# Mutating an antibody Fv against a prolamin-like domain-containing protein from Gossypium raimondii

Target (residues unprefixed): MLPPLWSRSEVEKCWSSLSNVNGCITEIFKSLSGGTMPSPTCCNAIIKLNDDCWPKLFPFNPLFPPLLKNYCGGTAATPK

Starting Fv (heavy chain H:, light chain L:, each numbered sequentially): VH: EVQLVESGGVLVKPGGSLKLSCAASGFTFSNYEMSWVRQTPEKRLEWVATISPDGSSAYYTDDVKGRFTVSRDNARNNLFLQMSHLRSEDTGIYYCSRITQAPTMDFWGRGTTLTVSS VL: DIQMTQSPTSLSVSVGETVTITCRISENVLSFLAWYQQKEGKSPQLLVYAAAILADGVPSRFSGSGSGTQYSLKINSLQSEDFGNYYCQHSWKLPLTFGGGTKVEIK

Co-folded model of the target and the binder:
């Protein structure tokens, strides 16, 4: 039983925590569509997101969050 | 090829009832949230209802709550909108649309026209 | 409900001109913002989602931008097939709401 993606407060909290990095939500959806993977700064936010969020954000694409987190685990932002 | 074909729109008197249908093909229907959106004669778009992929959850705009019911038959790839107590302000073109995980309405049907007039 | 204000309401332009349509929103929609095109007598078609991602098959002369409470759709070098109505729509929370539309017509 899965409600619409945007209809629950828990989904809103998950997306809101990612919004602190400008453009990060757009970058995530771009990578979902087969485009460019997220920036190192967005990857820092992705890695820090509560793991319980990912099934709520992508209930019909369970393979995407592990791929995203694996990429980001190797590319998280470091000071230059 | 994704296709969404709405049907059932007709002229109905105020207070009447009507059921709209949307036939889906070209994609795994049961994987997608689906919506009904209407377009007024003034060309404004108004979201009407959304239903979860398995049909277990449905959500409505406030002015149709208690009058409209969205449902789906995943075995036959059909989406429905049961309407009752119709008002003149329900007049418009009714579209079904597919909702992606982004979420966005990436495909819209051809529309079916409902006219509510005495 | 999230209020969506499009400007301008209408434009008269010639082929080859650049058009910008703006959507101002009563609260932050976190880039959950889409743009649709509706040609006369046709259903809406998705142009842009997630503020800036072009839908498949959409020409690169279209682009979306913005964040927070203000978003824009830009059409560079407008073509004859681009005349029609344009709508913004947020998908941040229910109820989903649309902008009032922008009619782009030939000068």
């Amino acid at each position: 039983m899965l409600p619409p993606l945007w209809s629950r407060s828990e989904v809103e909290k998950c997306w809101s925590s990612l919004s602190n990095v400008n453009g990060c939500i757009t970058e995530i959806f771009k990578s979902l569509s087969g485009g460019t993977m997220p920036s190192p700064t967005c990857c820092n936010a992705i890695i820090k997101l509560n793991d319980d969020c990912w099934p709520k954000l992508f209930p019909f694409n369970p393979l995407f969050p592990p791929l995203l987190k694996n990429y980001c685990g190797g590319t998280a932002a470091t000071p230059k | 090829e994704v296709q969404l074909v709405e049907s059932g729109g007709v002229l109905v008197k105020p207070g009447g009832s009507l059921k709209l249908s949307c036939a889906a093909s070209g994609f795994t229907f049961s994987n997608y949230e689906m919506s009904w959106v209407r377009q007024t004669p003034e060309k404004r778009l108004e979201w009407v209802a959304t239903i979860s992929p398995d049909g277990s959850s449905a959500y409505y705009t406030d002015d149709v709550k208690g009058r409209f019911t969205v449902s789906r038959d995943n075995a036959r790839n059909n989406l429905f909108l049961q309407m009752s107590h119709l008002r003149s302000e329900d007049t418009g073109i009714y579209y079904c649309s597919r909702i992606t995980q982004a979420p966005t309405m990436d495909f819209w049907g051809r529309g079916t026209t409902l006219t509510v007039s005495s | 409900d999230i209020q969506m204000t499009q400007s301008p309401t209408s434009l008269s332009v010639s082929v080859g001109e650049t058009v910008t349509i703006t959507c101002r929103i009563s609260e932050n929609v976190l880039s959950f913002l889409a743009w649709y095109q509706q040609k006369e007598g046709k259903s809406p078609q998705l142009l842009v989602y997630a503020a800036a991602i072009l839908a498949d098959g959409v020409p690169s002369r279209f682009s979306g931008s913005g964040s927070g409470t203000q978003y824009s759709l830009k059409i560079n070098s407008l073509q004859s097939e681009d005349f029609g109505n344009y709508y913004c729509q947020h998908s941040w929370k229910l109820p989903l709401t649309f902008g009032g539309g922008t009619k782009v017509e030939i000068k």

All structures and binding effects here were computationally predicted, not measured.

## Step 1: L:Leu30 to Ile, L:Phe32 to Ser

My read on this pair was a large predicted loss in affinity. Both original CDR-L1 residues had packed against target Trp15 and Ile25, with L:Phe32 also reaching Phe29. No reliable pose emerged, but serine plausibly left that hydrophobic patch uncovered.

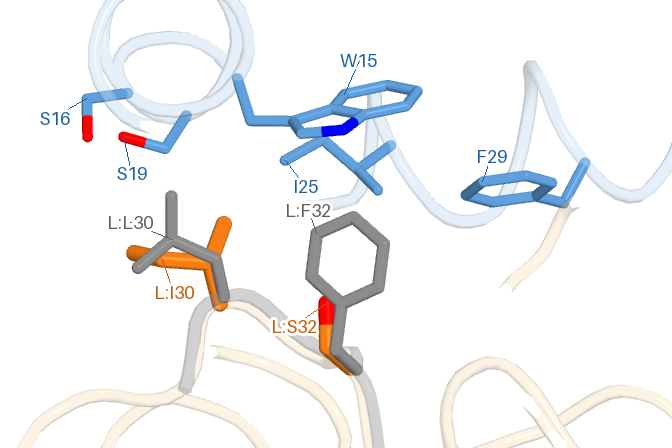
L:Leu30 to Ile and L:Phe32 to Ser overlaid on the earlier pose near Trp15, Ile25 and Phe29, with old side chains gray, new ones orange and target residues blue. Here and below, any dashes link polar atoms that lie close in one sampled model; the discussion ignores those that don't recur across predictions.

## Step 2: L:Ser31 to Lys, L:Ile53 to Leu

Predicted binding deteriorated sharply. L:Ser31 had grazed target Thr26, while L:Ile53 in CDR-L2 had rested on Thr26, Phe29 and Lys30. Without a trustworthy pose, I couldn't separate the added charge from the altered branching.

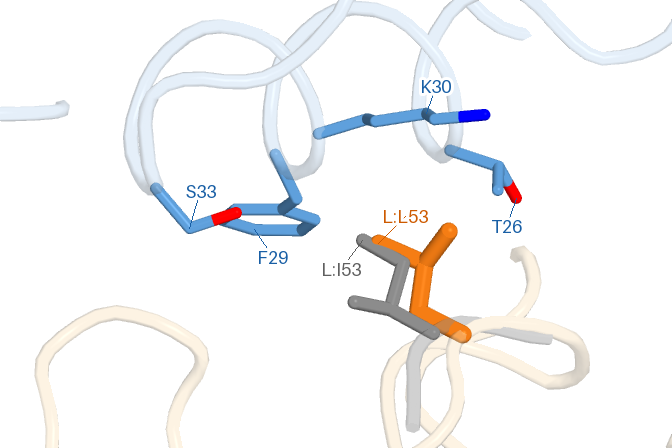
L:Ile53 to Leu beside target Thr26, Phe29 and Lys30.

## Step 3: H:Pro53 to Ala, H:Gln101 to Asn

The modelled complex appeared less stable than the best design so far. Both original residues, in CDR-H2 and CDR-H3 respectively, had packed on target Phe60. Alanine only brushed it, and asparagine hydrogen-bonded to Asn61 instead, apparently too little compensation for the lost packing.

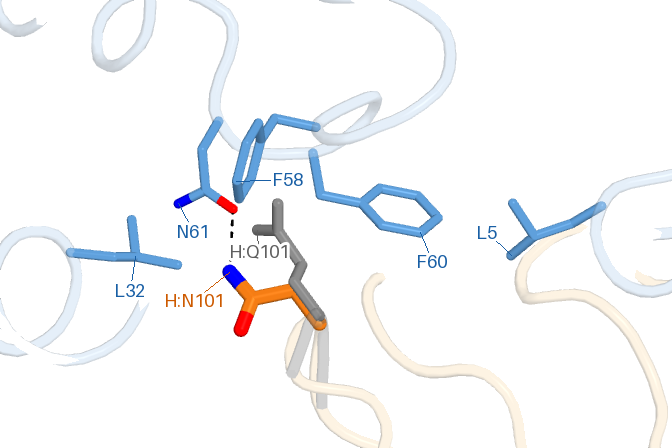
H:Gln101 to Asn near target Phe60 and Asn61.

## Step 4: H:Asp54 to Trp, L:Ala50 to Tyr, L:Leu96 to Met

With these mutations, the binder was expected to grip far more loosely. L:Ala50 had sat against target Phe29, with a backbone hydrogen bond to Thr26. L:Leu96 had packed on Trp6, and H:Asp54 had skimmed Met1. The new aromatics may have crowded the interface, though no dependable pose showed it.

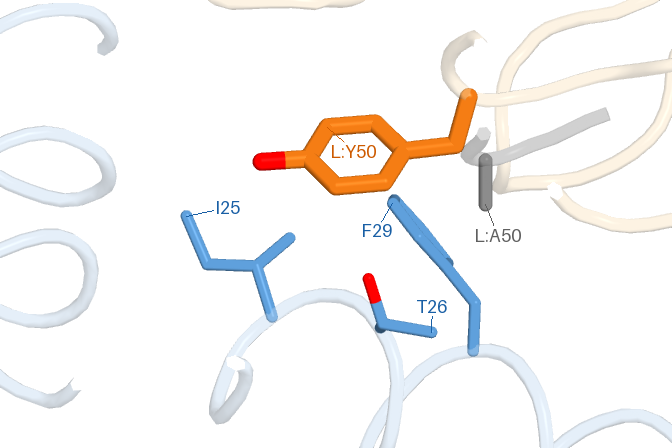
L:Ala50 to Tyr beside target Ile25, Thr26 and Phe29.

## Step 5: H:Ser56 to Tyr, H:Ser57 to Thr, L:Phe32 to Val

I read this as a probable steep drop in predicted affinity, and the pose was unresolved. The CDR-H2 serines had made little target contact, so I suspected L:Phe32. Valine is hydrophobic, but probably too short to span Trp15, Ile25 and Phe29.

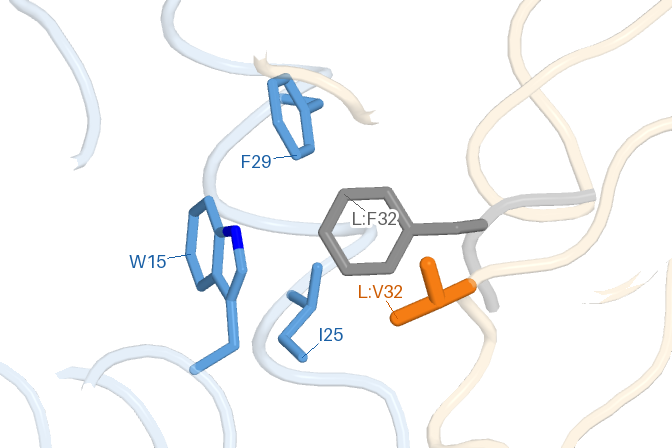
L:Phe32 to Val near target Trp15, Ile25 and Phe29.

## Step 6: H:Asn31 to Phe, H:Gln101 to Val

Computed binding remained comparable, so the starting design stayed. Neither residue at H:31 in CDR-H1 touched the target consistently. Valine swapped glutamine's Phe60 packing for Phe29 and Leu32, while L:Tyr49 and L:Ser91 gained hydrogen bonds to Ser33 and Trp6. It looked like an even trade.

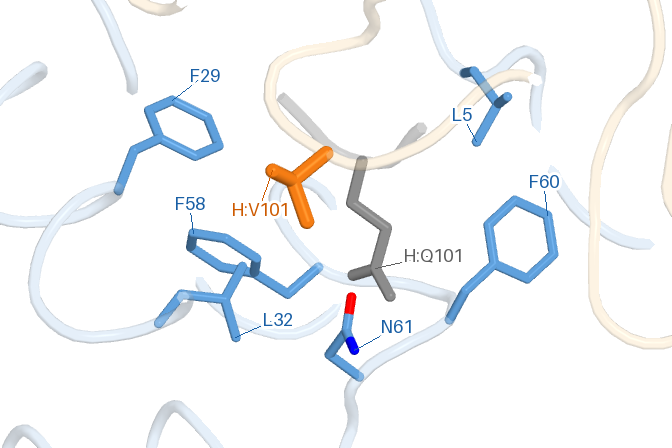
H:Gln101 to Val among target Phe29, Leu32 and Phe60.

## Step 7: H:Gln101 to Glu, H:Pro103 to Arg, L:Ser31 to Asp

Carrying these mutations, the predicted complex appeared more stable, and it became the best design so far. H:Glu101 kept the Phe60 contact, added packing on Phe58 and Asn61, and hydrogen-bonded to Asn61 and the backbone of both Phe60 and Asn61. H:Arg103 retained proline's Trp6 packing and bonded to the Leu5 backbone. L:Asp31 turned a glancing Thr26 contact into a hydrogen bond.

Carboxylates are good acceptors for backbone NH and hydroxyl groups, so adding polar bonds while preserving packing plausibly helped. No single mutation could be credited.

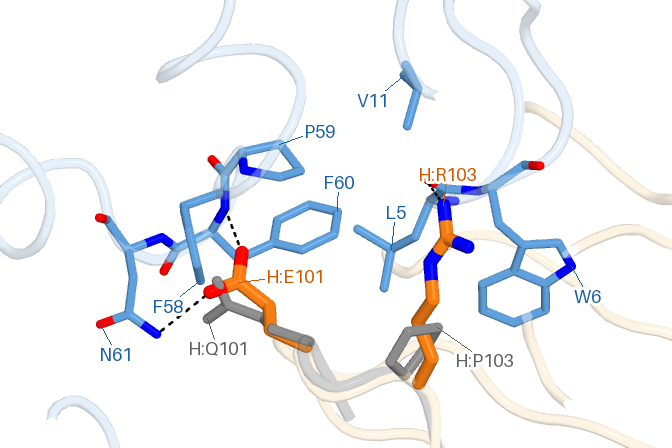
H:Gln101 to Glu and H:Pro103 to Arg with target Leu5, Trp6, Phe58, Phe60 and Asn61.

## Step 8: H:Ala102 to Ile, L:Phe32 to Trp

The expected grip became much looser than that of the step 7 design. Both original residues had touched target Phe29, so enlarging them together may have overfilled that space. No credible pose was available to check.

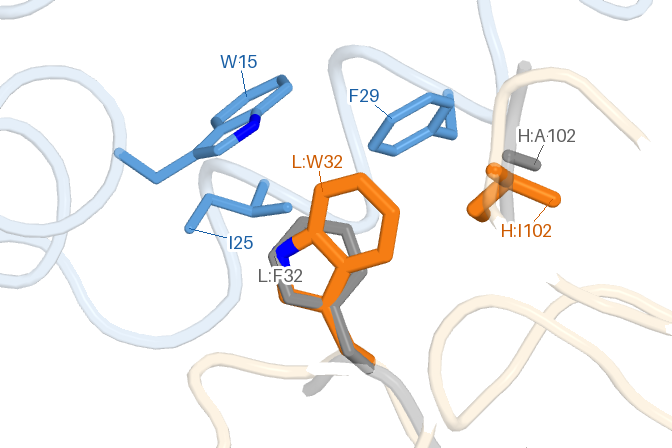
L:Phe32 to Trp and H:Ala102 to Ile around target Trp15, Ile25 and Phe29.

## Step 9: H:Ser56 to Gly, H:Ile99 to Thr, H:Arg103 to Leu

My verdict was a major predicted affinity loss. Glycine gave up serine's Met1 contact, both CDR-H3 replacements let go of Trp6, and arginine's bond to Leu5 vanished. The H:Glu101 bond to Asn61 and L:Leu30 packing on Trp15 also went, suggesting that the loosening spread.

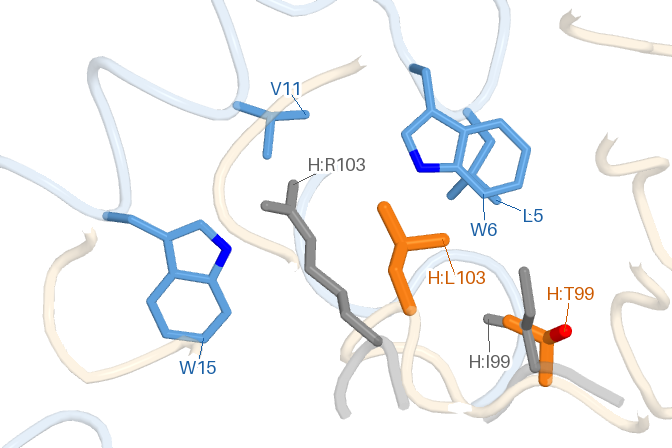
H:Arg103 to Leu and H:Ile99 to Thr near target Leu5 and Trp6.

## Step 10: H:Ser57 to Ala, H:Tyr59 to Asn, L:Ala50 to Phe

Modelled binding weakened greatly. L:Phe50 kept alanine's contacts and added packing on Ile25 and Thr26, but L:Phe32 lost Phe29 and L:Leu30 lost Trp15. The new ring may have displaced its neighbours. In CDR-H2, asparagine surrendered tyrosine's Pro4 packing, while H:Ala57 merely grazed Pro4.

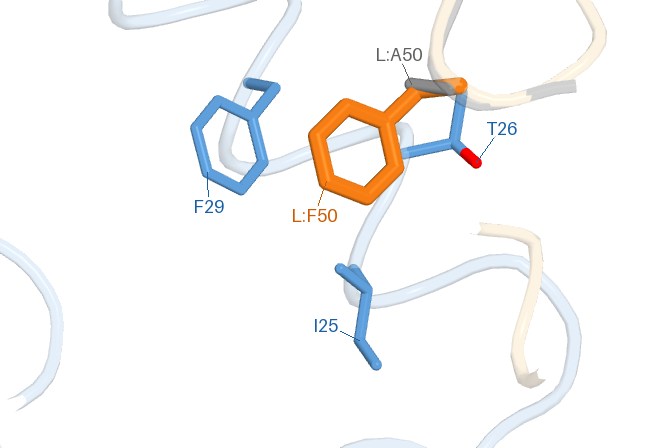
L:Ala50 to Phe beside target Ile25, Thr26 and Phe29.

## Step 11: H:Thr100 to Gln, L:Lys93 to Asn

This complex was predicted to be less stable. L:Lys93 in CDR-L3 had lain against target Glu12, which the shorter, neutral asparagine hardly reached. Glutamine lost threonine's faint Leu5 contact, and neighbouring H:Glu101 slipped off Phe58 and Phe60. Either loss could have contributed.

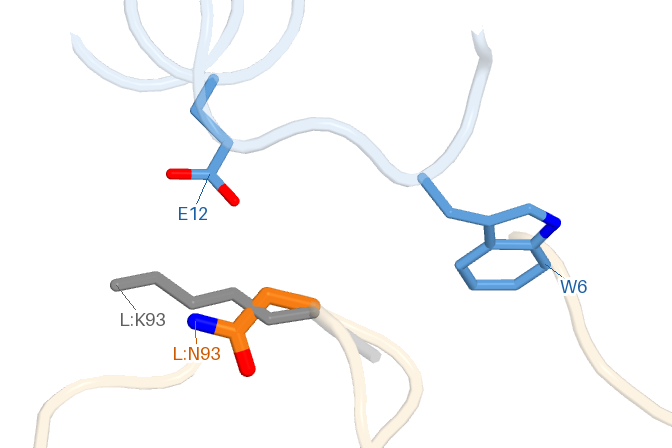
L:Lys93 to Asn near target Trp6 and Glu12.

## Step 12: H:Glu33 to Tyr, H:Ala102 to Trp, L:Ile53 to Gln

Once mutated, the binder was expected to hold on far more weakly. The original residues had packed on target Trp6, Phe29 and the Thr26–Lys30 helix face, respectively. Added bulk or the loss of a hydrophobic side chain might have hurt, but the pose was too uncertain to say.

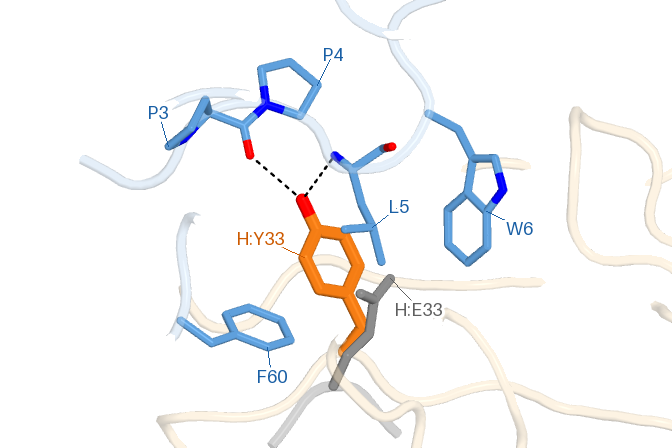
H:Glu33 to Tyr near target Pro4 and Trp6.

## Step 13: H:Tyr59 to Val, H:Ala102 to Tyr

I read this one as a likely loss in computed affinity. H:Tyr102 kept alanine's Phe29 contact, reached Leu32 and Ser33, and bonded to the Ser33 backbone, so a large residue could fit here. However, valine abandoned Pro4 and H:Arg103 lost its Leu5 bond, which perhaps outweighed those gains.

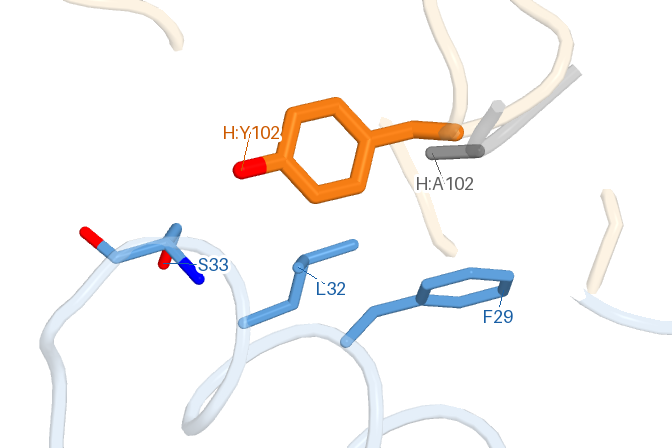
H:Ala102 to Tyr beside target Phe29, Leu32 and Ser33.

## Step 14: H:Tyr59 to Lys, L:Phe32 to Pro, L:Leu96 to Asp

Predicted binding fell substantially. Proline kept only Ile25 from phenylalanine's patch, and lysine lost Pro4. The pose shifted, with L:Asp96 trading Trp6 packing for a salt bridge to target Arg8, which H:Glu33 also engaged. Those charge pairs apparently couldn't replace the hydrophobic contacts.

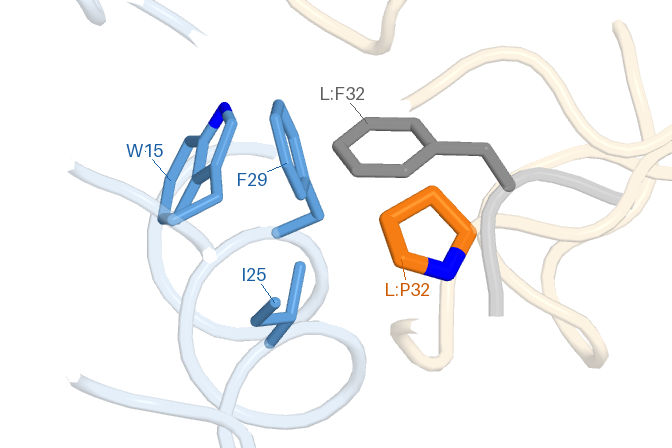
L:Phe32 to Pro near target Trp15, Ile25 and Phe29.

## Step 15: H:Glu101 to Leu, L:Ala50 to Glu

With this pair, the modelled complex appeared far less stable and had no convincing pose. Leucine's side chain couldn't reproduce glutamate's hydrogen bonds at target Phe60 and Asn61, while L:Glu50 put a charge where alanine had met Phe29. Both were plausible causes.

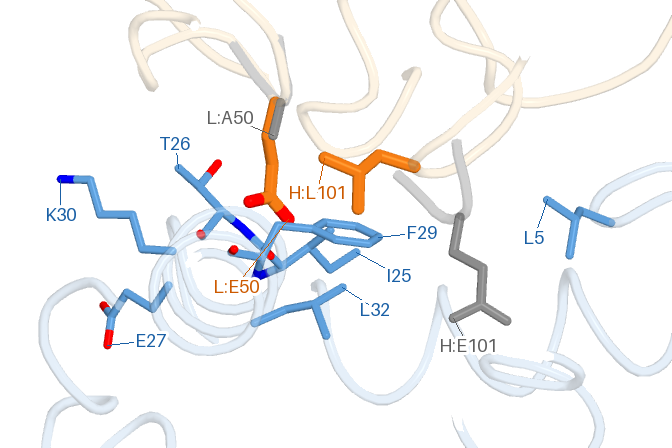
H:Glu101 to Leu and L:Ala50 to Glu overlaid on the earlier pose near target Thr26, Phe29 and Leu32.

## Step 16: H:Ser57 to Glu, H:Thr104 to Ala

After these mutations, the binder was predicted to grip more tightly, making it the best design so far. Neither position steadily touched the target before or after, so direct contacts didn't explain the gain.

The pose did shift. H:Glu33 formed a salt bridge with Arg8, H:Tyr59 moved from Pro4 to Arg8, and H:Asn31 packed on Phe60. Meanwhile, H:Ile99 left Trp6 and H:Glu101 lost its bond to the Asn61 backbone. I inferred an indirect effect on how the binder sat.

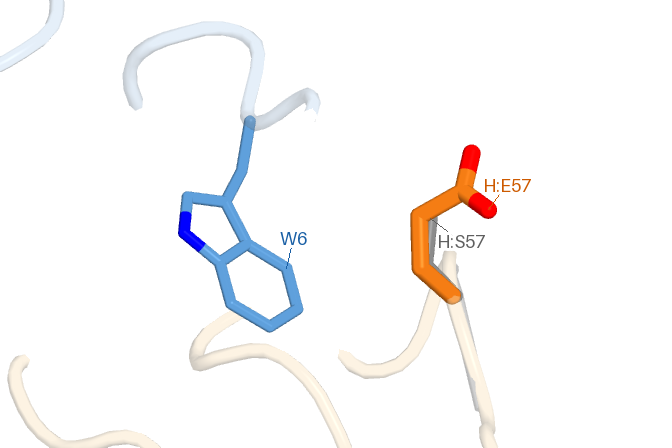
H:Ser57 to Glu near target Trp6, with the old binder overlaid on the new pose.

## Step 17: H:Glu33 to Leu, L:Trp92 to Arg

My take was a predicted affinity loss against the step 16 design. Leucine exchanged the Arg8 salt bridge for Leu5 packing, and H:Tyr59 and L:Leu94 also left Arg8. In CDR-L3, arginine gained a Glu12 salt bridge and a Ser16 hydrogen bond but lost tryptophan's packing on Glu12, Trp15 and Ser16. Exposed polar bonds probably repaid only part of the cost.

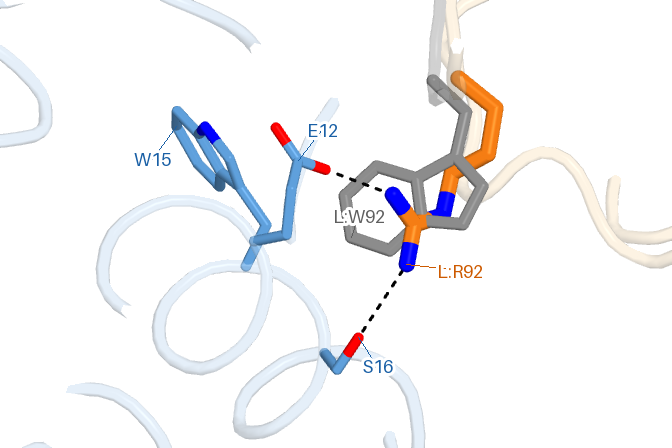
L:Trp92 to Arg beside target Glu12, Trp15 and Ser16.

## Step 18: L:Asp31 to Asn, L:Ala50 to Arg, L:Leu94 to Phe

Computed binding worsened drastically, leaving no reliable pose. L:Asp31 had bonded to Thr26 and the Ile25 and Thr26 backbone, a role that neutral asparagine might fill less well. Arginine added bulk and charge beside Phe29, and phenylalanine replaced a leucine resting on Arg8.

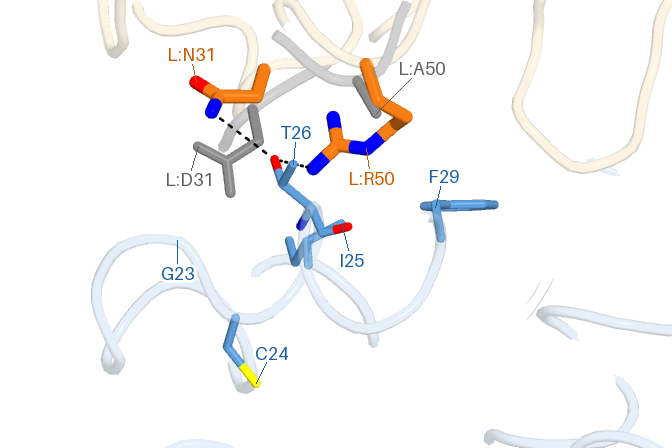
L:Ala50 to Arg and L:Asp31 to Asn near target Ile25, Thr26 and Phe29.

## The final design and what the target wants

The best overall came from step 16, carrying H:Ser57 to Glu, H:Gln101 to Glu, H:Pro103 to Arg, H:Thr104 to Ala and L:Ser31 to Asp. It was predicted to bind far better than the start, with moderate confidence in its interface.

Final sequence: VH: EVQLVESGGVLVKPGGSLKLSCAASGFTFSNYEMSWVRQTPEKRLEWVATISPDGSEAYYTDDVKGRFTVSRDNARNNLFLQMSHLRSEDTGIYYCSRITEARAMDFWGRGTTLTVSS VL: DIQMTQSPTSLSVSVGETVTITCRISENVLDFLAWYQQKEGKSPQLLVYAAAILADGVPSRFSGSGSGTQYSLKINSLQSEDFGNYYCQHSWKLPLTFGGGTKVEIK

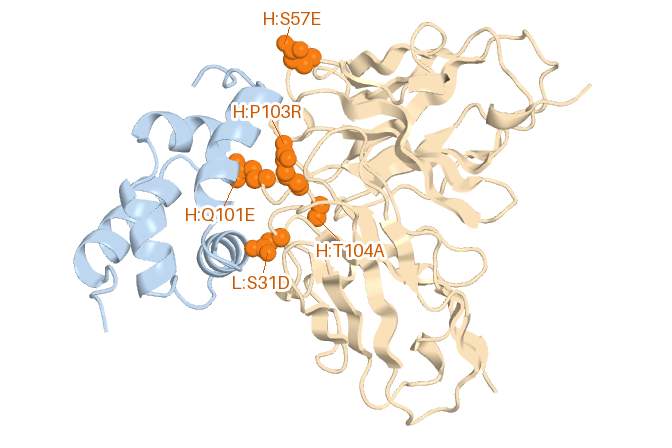
The final complex, with the target pale blue, the binder pale orange and mutated side chains as orange spheres.

The predictions favored hydrophobic coverage of the target's helices: L:Phe32 on Trp15, Ile25 and Phe29, flanked by L:Leu30, L:Ile53 and L:Trp92, with small alanines at L:50 and H:102 against Phe29. Around that patch, they favored acidic residues with specific partners: L:Asp31 at Ile25 and Thr26, H:Glu101 at Phe60 and Asn61, and H:Glu33 at Arg8. H:Pro53 covered Phe60, while H:Tyr59 and L:Leu94 packed on Arg8. H:Arg103 was less clearly useful, ending up near the like-charged Arg8.

The predictions argued against replacing L:Phe32 or H:Tyr59, enlarging L:Ala50 or H:Ala102, and sacrificing aromatic packing for salt bridges. Because every step combined mutations, these preferences remained inferences about individual positions.